Interviewer: The binder covers a patch of strands and nearby loops on a PRC-barrel domain-containing protein from Pseudomonadota.

The target sequence is: MMTPLQPAEITRALLVGKQVFASRNEAVGSVSDVLGSGKSAVIFVELGGLFCAGGKTIELAATDMRIGREENGAIMLETRLTLHDLEMLPEIKL

The starting minibinder is: MSEDFEKIKEEIKEKLKEYKNVEVKEDENRLYVFSKENGLIFMIYLDKNGKIRMVSKETSDSDIIAIINDVEGYLEELIKEFELKQ

Co-folded model of the target and the binder:
């Protein structure tokens, strides 16, 4: 069960490195960077397997994600898109 | 996609020449601005409704904050100018 973060908690400092899940609870990558904060934040996600350094980076609006804290305190982000949908998004070369 | 956005991107790129420590990358709907020392510092983009937005890195670096504020103000003026022409 995930408790949504407050807008004030949606920040680069808190979210970089956190795990990102696609639909059906599939882990797909991690947050590599964040611009802005709160509802205006843009989340950059590095997709890829555990041994694929330099995987594809995509951008997602924070408002298109569920961002929350698990009962154990872990912070995670979810998108309604599938992994296939995410892989079809334009690559961001940062 | 917007002809106005293409013109605005060109104006922002011209303004950024005032700063020697920044680099710019772009695509059709995005302008990404990097600092050599701090990486990505802000992005200007078209949202899904075609509205021009700017989002920036939260930082305590006063030189970076100054660039962000300068560009944000200039962008606001550019948007007003294009809206008045319509």
């Amino acid at each position: 069960m995930m408790t949504p973060l407050q807008p004030a908690e949606i920040t680069r400092a808190l979210l970089v490195g956190k795990q990102v899940f696609a639909s059906r609870n599939e882990a797909v990558g991690s947050v590599s960077d964040v611009l802005g904060s709160g509802k205006s934040a843009v989340i950059f996600v590095e997709l890829g397997g555990l041994f694929c350094a330099g995987g594809k980076t995509i951008e997602l609006a924070a408002t298109d994600m569920r961002i929350g804290r698990e009962e154990n305190g872990a912070i995670m982000l979810e998108t309604r898109l599938t992994l296939h949908d995410l892989e079809m998004l334009p690559e961001i070369k940062l | 996609m917007s002809e106005d956005f293409e013109k605005i991107k060109e104006e922002i790129k011209e303004k950024l020449k005032e700063y020697k420590n920044v680099e710019v990358k772009e695509d059709e709907n995005r302008l990404y601005v990097f600092s050599k020392e701090n990486g990505l510092i802000f992005m200007i983009y078209l949202d899904k409704n075609g509205k021009i937005r700017m989002v920036s890195k939260e930082t305590s670096d006063s030189d970076i904050i100054a660039i962000i504020n300068d560009v944000e103000g200039y962008l606001e003026e550019l948007i007003k100018e294009f809206e008045l022409k319509q």

What does that surface offer?

Designer: It has a hydrophobic center, Leu35, Val42 and Phe44, extended by Ile92 and Leu94 in the target's tail and bordered by charged Arg12, Asp33 and Glu59. All structures and outcomes here are computed predictions, with no binding measured.

The binder's Leu40, Met43 and Val55 cover the center, Phe34 meets the tail, and Tyr32 spans both. Target Glu59 takes a salt bridge from Arg30 and a hydrogen bond from Tyr32. Binder Ser56 bonds backbone to backbone with target Gly36.

Interviewer: What happens with Val55→Leu/Glu58→Leu in the binder?

Designer: This variant scores far below the start. Val55 rests against target Leu35 and Val42, and Glu58 hydrogen-bonds to target Ser37. Leucine adds bulk at one site and cannot make that bond at the other, but the variant has no reliable placement to show which matters.

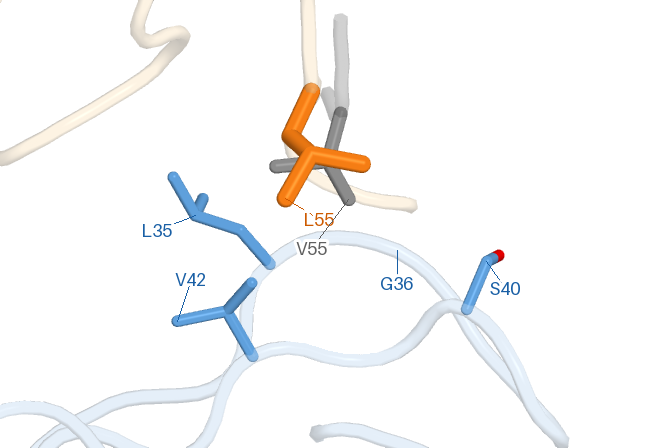
Val55→Leu is shown with the old side chain gray, the new one orange, and target Leu35, Gly36, Ser40 and Val42 blue. Only one of the repeated predictions is pictured each time, with dashes for its possible hydrogen bonds; only those that persist from model to model count as bonds in the text.

Interviewer: And Ile41→Val/Ser56→Leu?

Designer: It underperforms badly in silico, and its position on the target becomes uncertain. Ile41 only grazes target Leu35, and Ser56 holds target Gly36 through backbone atoms that leucine also has, so the original contacts don't explain the drop.

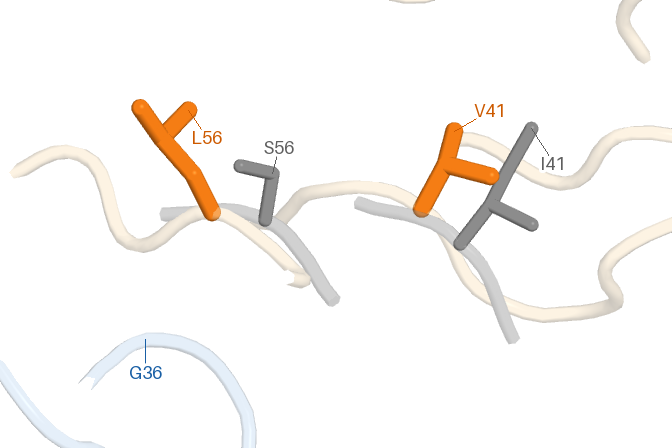
Ile41→Val/Ser56→Leu appears with target Gly36.

Interviewer: How does Phe34→Asn/Phe42→Tyr fare?

Designer: It is a poorer predicted binder than the start, with no dependable docking. Binder Phe34 lies against target Leu94, while Phe42 just brushes target Leu35. Polar asparagine probably suits a leucine neighbor less well, though the tyrosine could also contribute.

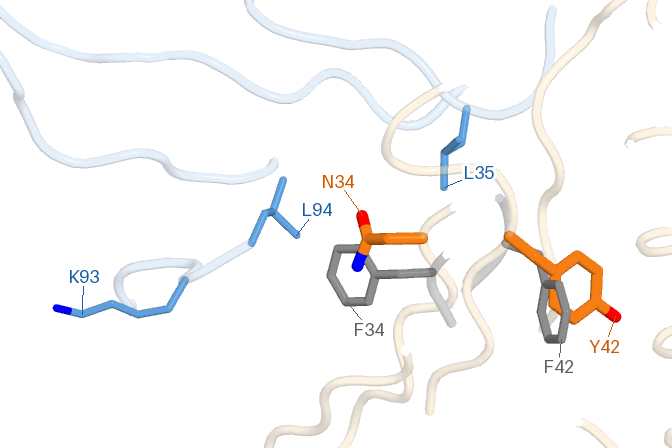
Phe34→Asn/Phe42→Tyr is drawn with target Leu35, Lys93 and Leu94.

Interviewer: What about Met43→Pro/Glu58→Gly?

Designer: That scores far below the start, and no convincing complex emerges. It removes the methionine touching target Val42 and Glu59, along with the glutamate bonded to target Ser37. Proline also lacks the backbone hydrogen used in strand pairing, so it may disturb the binder's third strand.

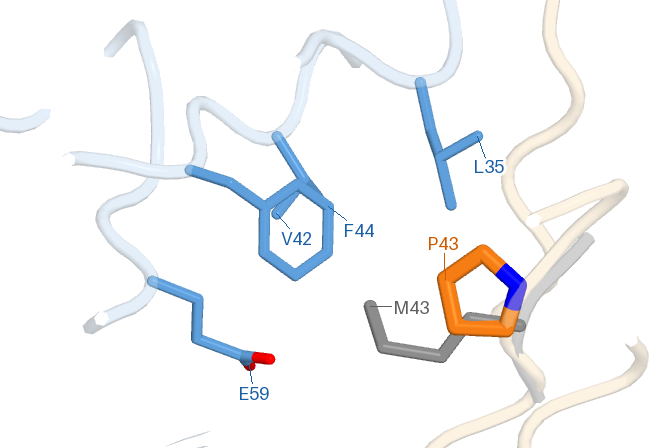
Met43→Pro is laid onto the earlier design's pose beside target Leu35, Val42, Phe44 and Glu59.

Interviewer: What does Phe34→Ile/Phe42→Met do?

Designer: It outperforms the start in silico and becomes the best design so far. Both positions stay hydrophobic, but Ile34 has less contact with target Leu94, and Met42 remains at the fringe of target Leu35. Binder Glu58 also loses its bond to target Ser37. These contacts don't account for the gain.

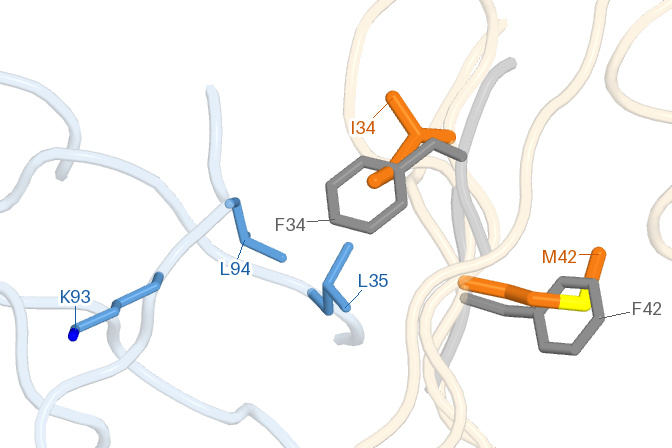
Phe34→Ile/Phe42→Met is shown with target Leu35, Lys93 and Leu94.

Interviewer: On that background, what about Leu40→Asn/Ile41→Val?

Designer: The variant scores below the best design so far. Leu40, in a binder loop, reaches target Leu35, Phe44 and Leu94, whereas asparagine keeps only Leu94. Position 41 stays marginal. Reduced hydrophobic cover is a plausible cause, even though binder Tyr45 gains contact with target Val42.

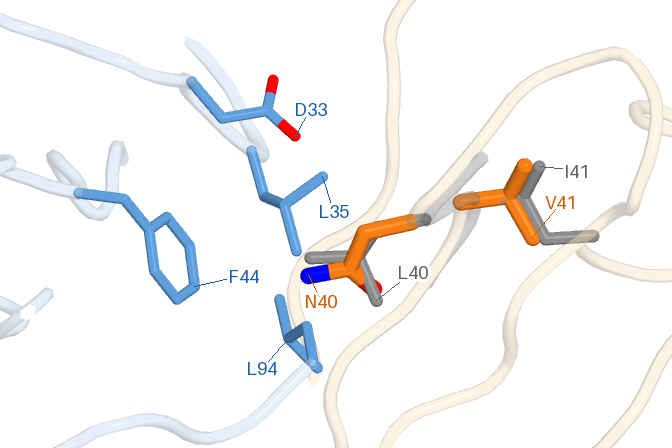
Leu40→Asn/Ile41→Val appears with target Asp33, Leu35, Phe44 and Leu94.

Interviewer: And Lys25→Gln/Leu40→Pro?

Designer: This is a better predicted binder, and both substitutions carry forward. In the binder's first strand, Lys25 bonds to the backbone of target Leu94; glutamine instead bonds to the backbone of Glu91 and Lys93 and touches Ile92. Pro40 trades target Leu35 for Asp33 while keeping Phe44 and Leu94.

Binder Lys57 gains a salt bridge to target Asp33, and Ile34 takes over from Tyr32 against target Leu94. Proline may steady the loop while glutamine secures the tail, but their contributions can't be separated.

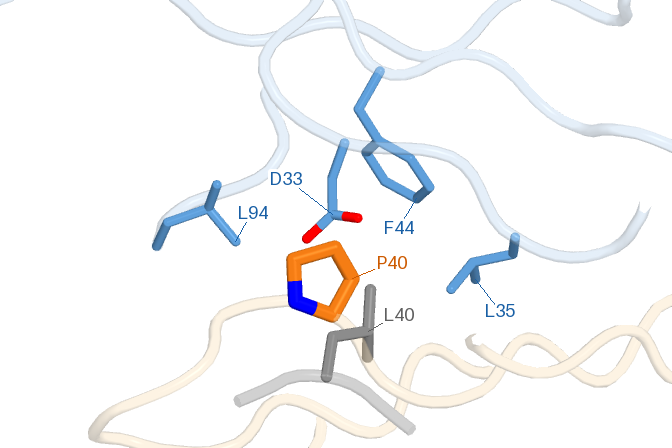
Leu40→Pro is drawn among target Asp33, Leu35, Phe44 and Leu94.

Interviewer: How about Arg30→Lys/Tyr32→Ser, in the second strand?

Designer: It underperforms in silico. Lysine preserves the salt bridge to target Glu59, but serine hardly reaches that residue and gives up tyrosine's contacts with target Phe44 and Ile92. Losing a ring that serves both polar and hydrophobic partners seems the likelier cost.

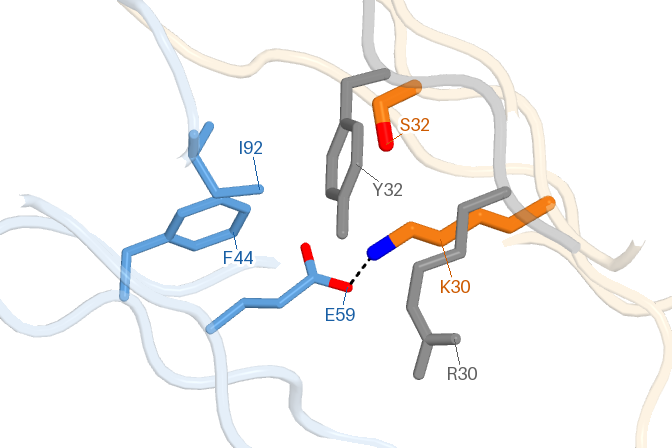
Arg30→Lys/Tyr32→Ser is shown with target Phe44, Glu59 and Ile92.

Interviewer: What comes of Pro40→Arg/Met43→Tyr?

Designer: A much poorer predicted binder results, with no trustworthy placement. Pro40 sits against target Asp33, Phe44 and Leu94, and Met43 against target Val42 and Glu59. Two larger side chains may crowd this central region.

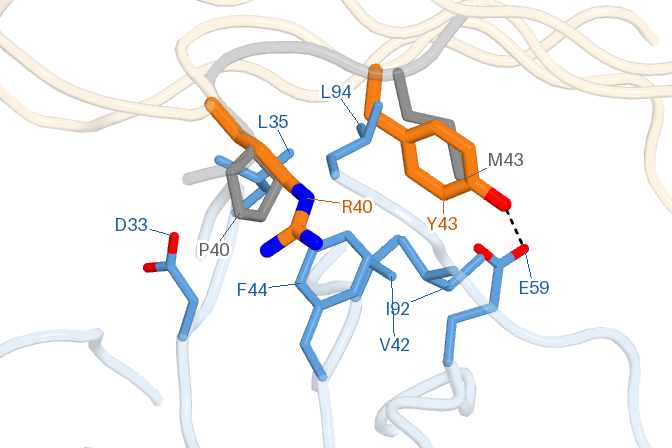
Pro40→Arg/Met43→Tyr appears with target residues including Asp33, Val42, Phe44 and Glu59.

Interviewer: And Tyr32→Arg/Ile41→Asn?

Designer: It scores far below the best design so far. Arg32 forms a salt bridge with target Glu59 and retains Ile92, but loses Phe44. Asn41, like isoleucine, only skims target Leu35. The cost could lie in the missing aromatic contact or in a polar residue unsettling the binder's own packing.

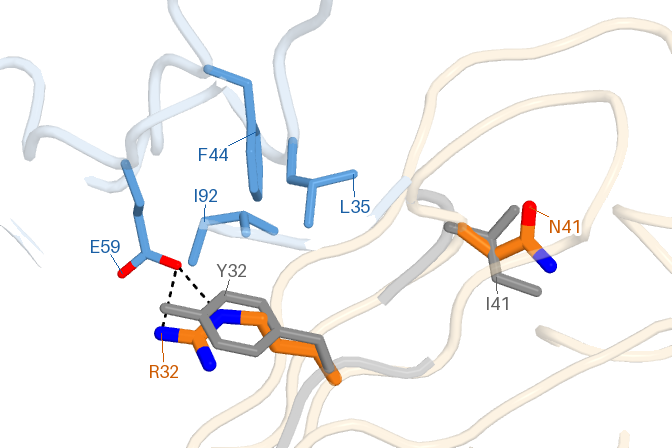
Tyr32→Arg/Ile41→Asn is drawn with target Leu35, Phe44, Glu59 and Ile92.

Interviewer: Where does Arg30→Gln/Met42→Glu land?

Designer: It underperforms heavily in silico and cannot be placed reliably. Neutral glutamine cannot replace the salt bridge to target Glu59. Binder Met42 has little contact with target Leu35, so any harm from a charge there might act through the binder's fold.

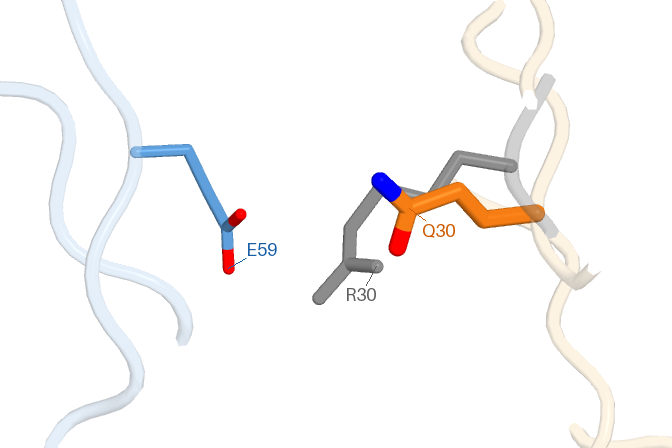
Arg30→Gln is shown beside target Glu59.

Interviewer: What about Met43→Leu/Ser60→Glu?

Designer: This variant scores above the best design so far and replaces it. Leu43 keeps methionine's contact with target Val42 and drops the one with Glu59, perhaps a neater fit to the hydrophobic center. Binder loop position 60 has no lasting target contact before or after, though an indirect effect remains possible.

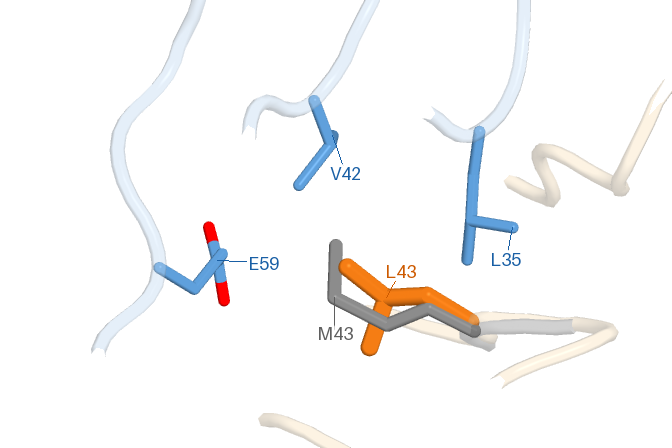
Met43→Leu appears with target Leu35, Val42 and Glu59.

Interviewer: And then Gln25→Leu/Leu43→Gln?

Designer: It is a poorer predicted binder. Leu25 cannot make glutamine's bonds to the backbone of target Glu91 and Lys93. Gln43 bonds to target Glu59 but leaves Val42. Binder Val55 also loses target Val42, and Tyr32 loses target Ile92. Each site seems to receive chemistry better suited to the other.

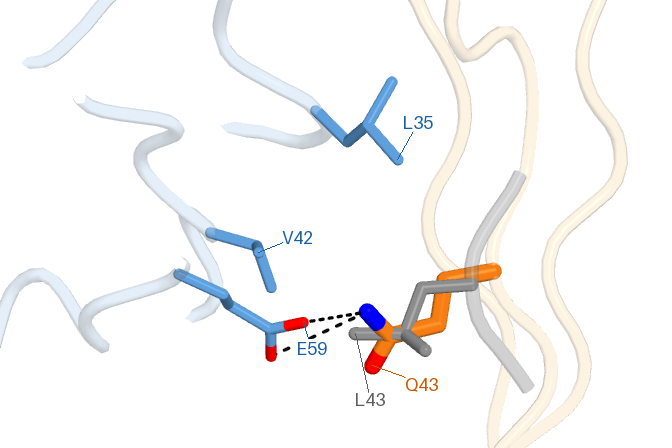
Leu43→Gln is drawn with target Leu35, Val42 and Glu59.

Interviewer: How does Ile34→Phe/Pro40→Asp compare?

Designer: It scores far below the best design so far, and its docking is uncertain. Before the change, Ile34 meets target Leu94, and Pro40 nestles among target Asp33, Leu35, Phe44 and Leu94. Aspartate would bring negative charge to a hydrophobic site beside another aspartate. That looks unfavorable, although the restored phenylalanine may share the blame.

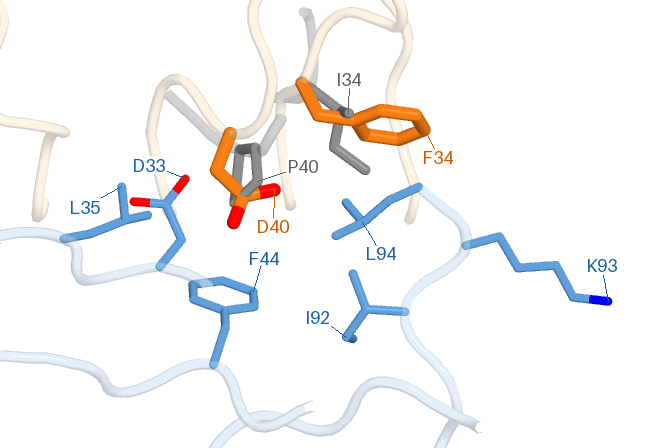
Ile34→Phe/Pro40→Asp is laid onto the earlier design's pose near target Asp33, Leu35, Phe44 and Leu94.

Interviewer: What happens with Gln25→Lys/Pro40→Tyr?

Designer: In silico it underperforms by a wide margin. Lys25 leans on target Lys93 and Leu94 without glutamine's hydrogen bonds. Tyr40 keeps target Phe44, reaches Ile92 and bonds to the Lys93 backbone, but leaves Asp33, Leu35 and Leu94. The new tail contacts apparently don't make up for the losses.

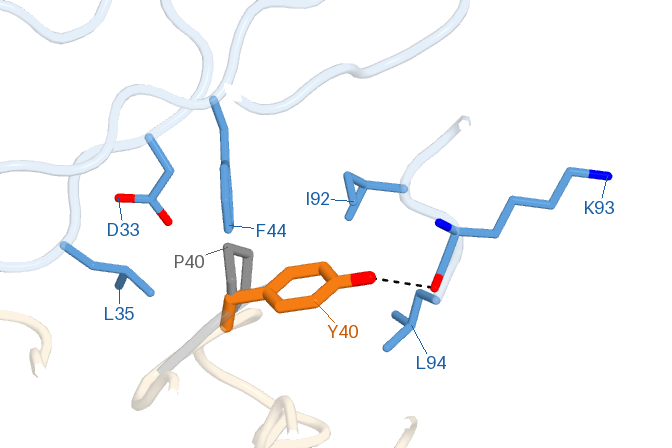
Pro40→Tyr is shown with target Asp33, Leu35, Phe44, Ile92, Lys93 and Leu94.

Interviewer: And Tyr32→Trp/Leu43→Ile?

Designer: That is a far poorer predicted binder. Tryptophan keeps tyrosine's partners, and Ile43 adds target Leu35 and Phe44 to Val42. However, binder Val55 loses target Gly36 and Val42, and Lys57 shifts from target Arg12 to Leu35. The altered shapes may displace the binder's fourth strand, so added local contact need not mean a better overall fit.

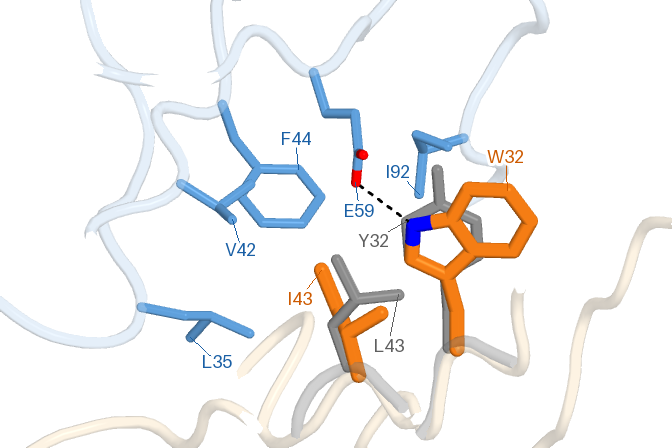
Tyr32→Trp/Leu43→Ile appears with target Leu35, Val42, Phe44, Glu59 and Ile92.

Interviewer: What does Asp27→Glu/Pro40→Met give?

Designer: It scores far below the best design so far. Binder position 27 loses a faint contact with target Pro90. Met40 covers target Leu35 and Phe44 but not Asp33 or Leu94, and binder Lys57 loses its salt bridge to Asp33. Hydrophobic character alone seems insufficient in this loop.

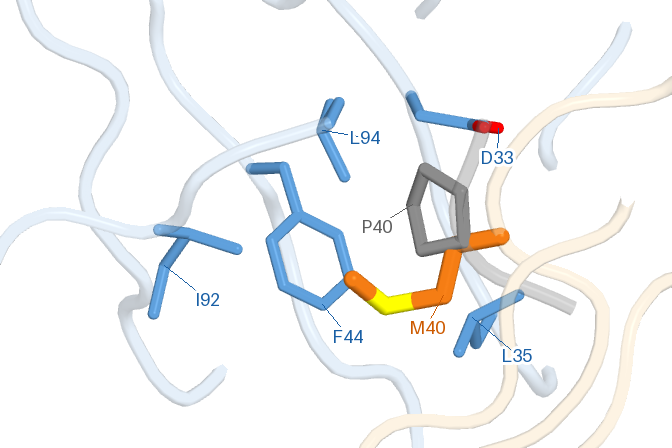
Pro40→Met is drawn with target Asp33, Leu35, Phe44, Ile92 and Leu94.

Interviewer: How about Ile34→Leu/Glu83→Gly?

Designer: It outperforms the best design so far in silico, and both substitutions are kept. Leu34 touches target Ile92 as well as Leu94, suggesting that branching farther from the backbone suits the tail. Binder position 83 makes no persistent target contact either way, but its contribution isn't isolated.

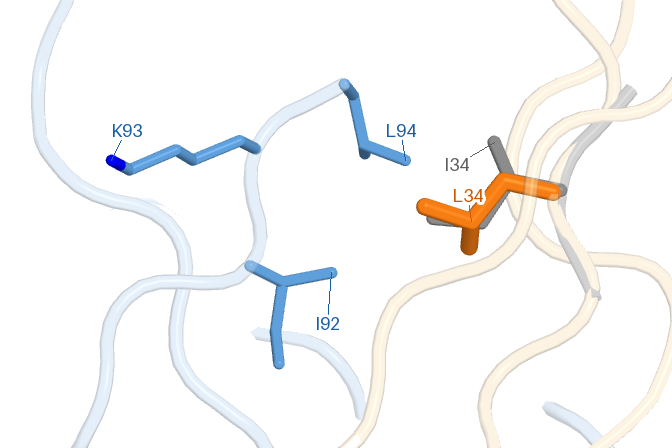
Ile34→Leu is shown beside target Ile92, Lys93 and Leu94.

Interviewer: And Asn38→Ser/Pro40→Lys?

Designer: The variant is a much poorer predicted binder. Ser38 loses a glancing contact with target Asp33, while Lys40 forms a salt bridge to it and retains Leu35, Phe44 and Leu94. Binder Gln25 and Tyr32 gain contact with target Leu94, but Gln25 loses its backbone partners, Glu91 and Lys93. That rearrangement may outweigh the new charge pair.

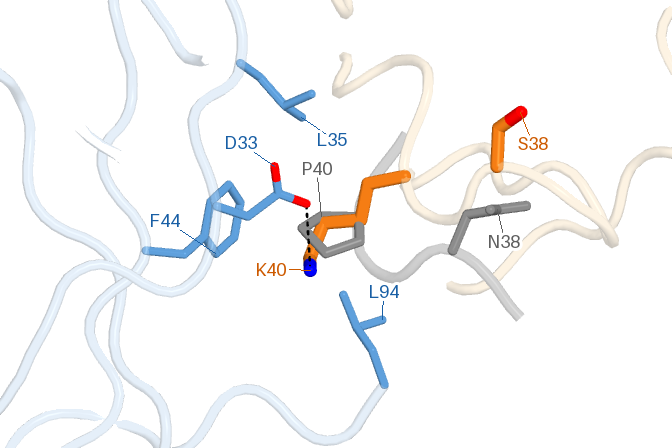
Asn38→Ser/Pro40→Lys appears with target Asp33, Leu35, Phe44 and Leu94.

Interviewer: Which design is best overall?

Designer: The one carrying Lys25→Gln/Phe34→Leu/Leu40→Pro/Phe42→Met/Met43→Leu/Ser60→Glu/Glu83→Gly. It scores far above the start, and its interface is predicted with confidence.

Its sequence is: MSEDFEKIKEEIKEKLKEYKNVEVQEDENRLYVLSKENGPIMLIYLDKNGKIRMVSKETEDSDIIAIINDVEGYLEELIKEFGLKQ

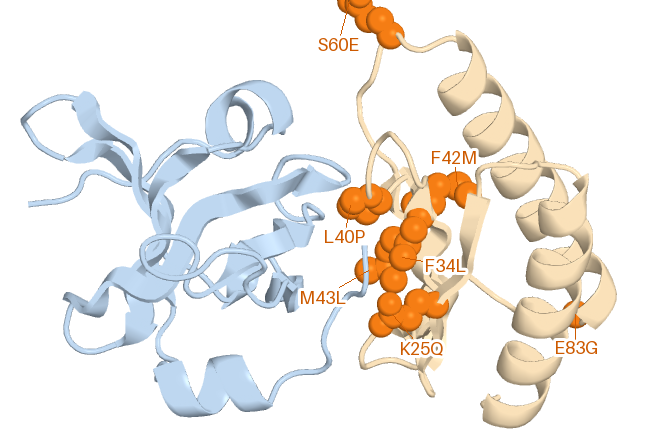
The whole final complex shows the target pale blue, the binder pale orange, and side chains differing from the start as orange spheres.

Interviewer: What does this target want from a binder?

Designer: The predictions favor modestly sized hydrophobic side chains over the center: Pro40 against target Leu35, Phe44 and Leu94, with Leu43 and Val55 against target Val42. At the tail, they favor Leu34 beside target Ile92 and Leu94, and Gln25 hydrogen-bonding to the target backbone. Binder Tyr32 links these regions, offering its ring to target Phe44 and Ile92 and a hydrogen bond to Glu59. Around the edge, the best design has salt bridges from Arg30 to target Glu59 and from Lys57 to target Asp33, plus the backbone bond from Ser56 to target Gly36.

The predictions disfavor replacing the binder's Pro40 with charged or larger residues, putting proline in its third strand, exchanging Tyr32, or placing polar residues at binder positions 34 and 43. Because the substitutions come in pairs, each of these single-position preferences remains an inference.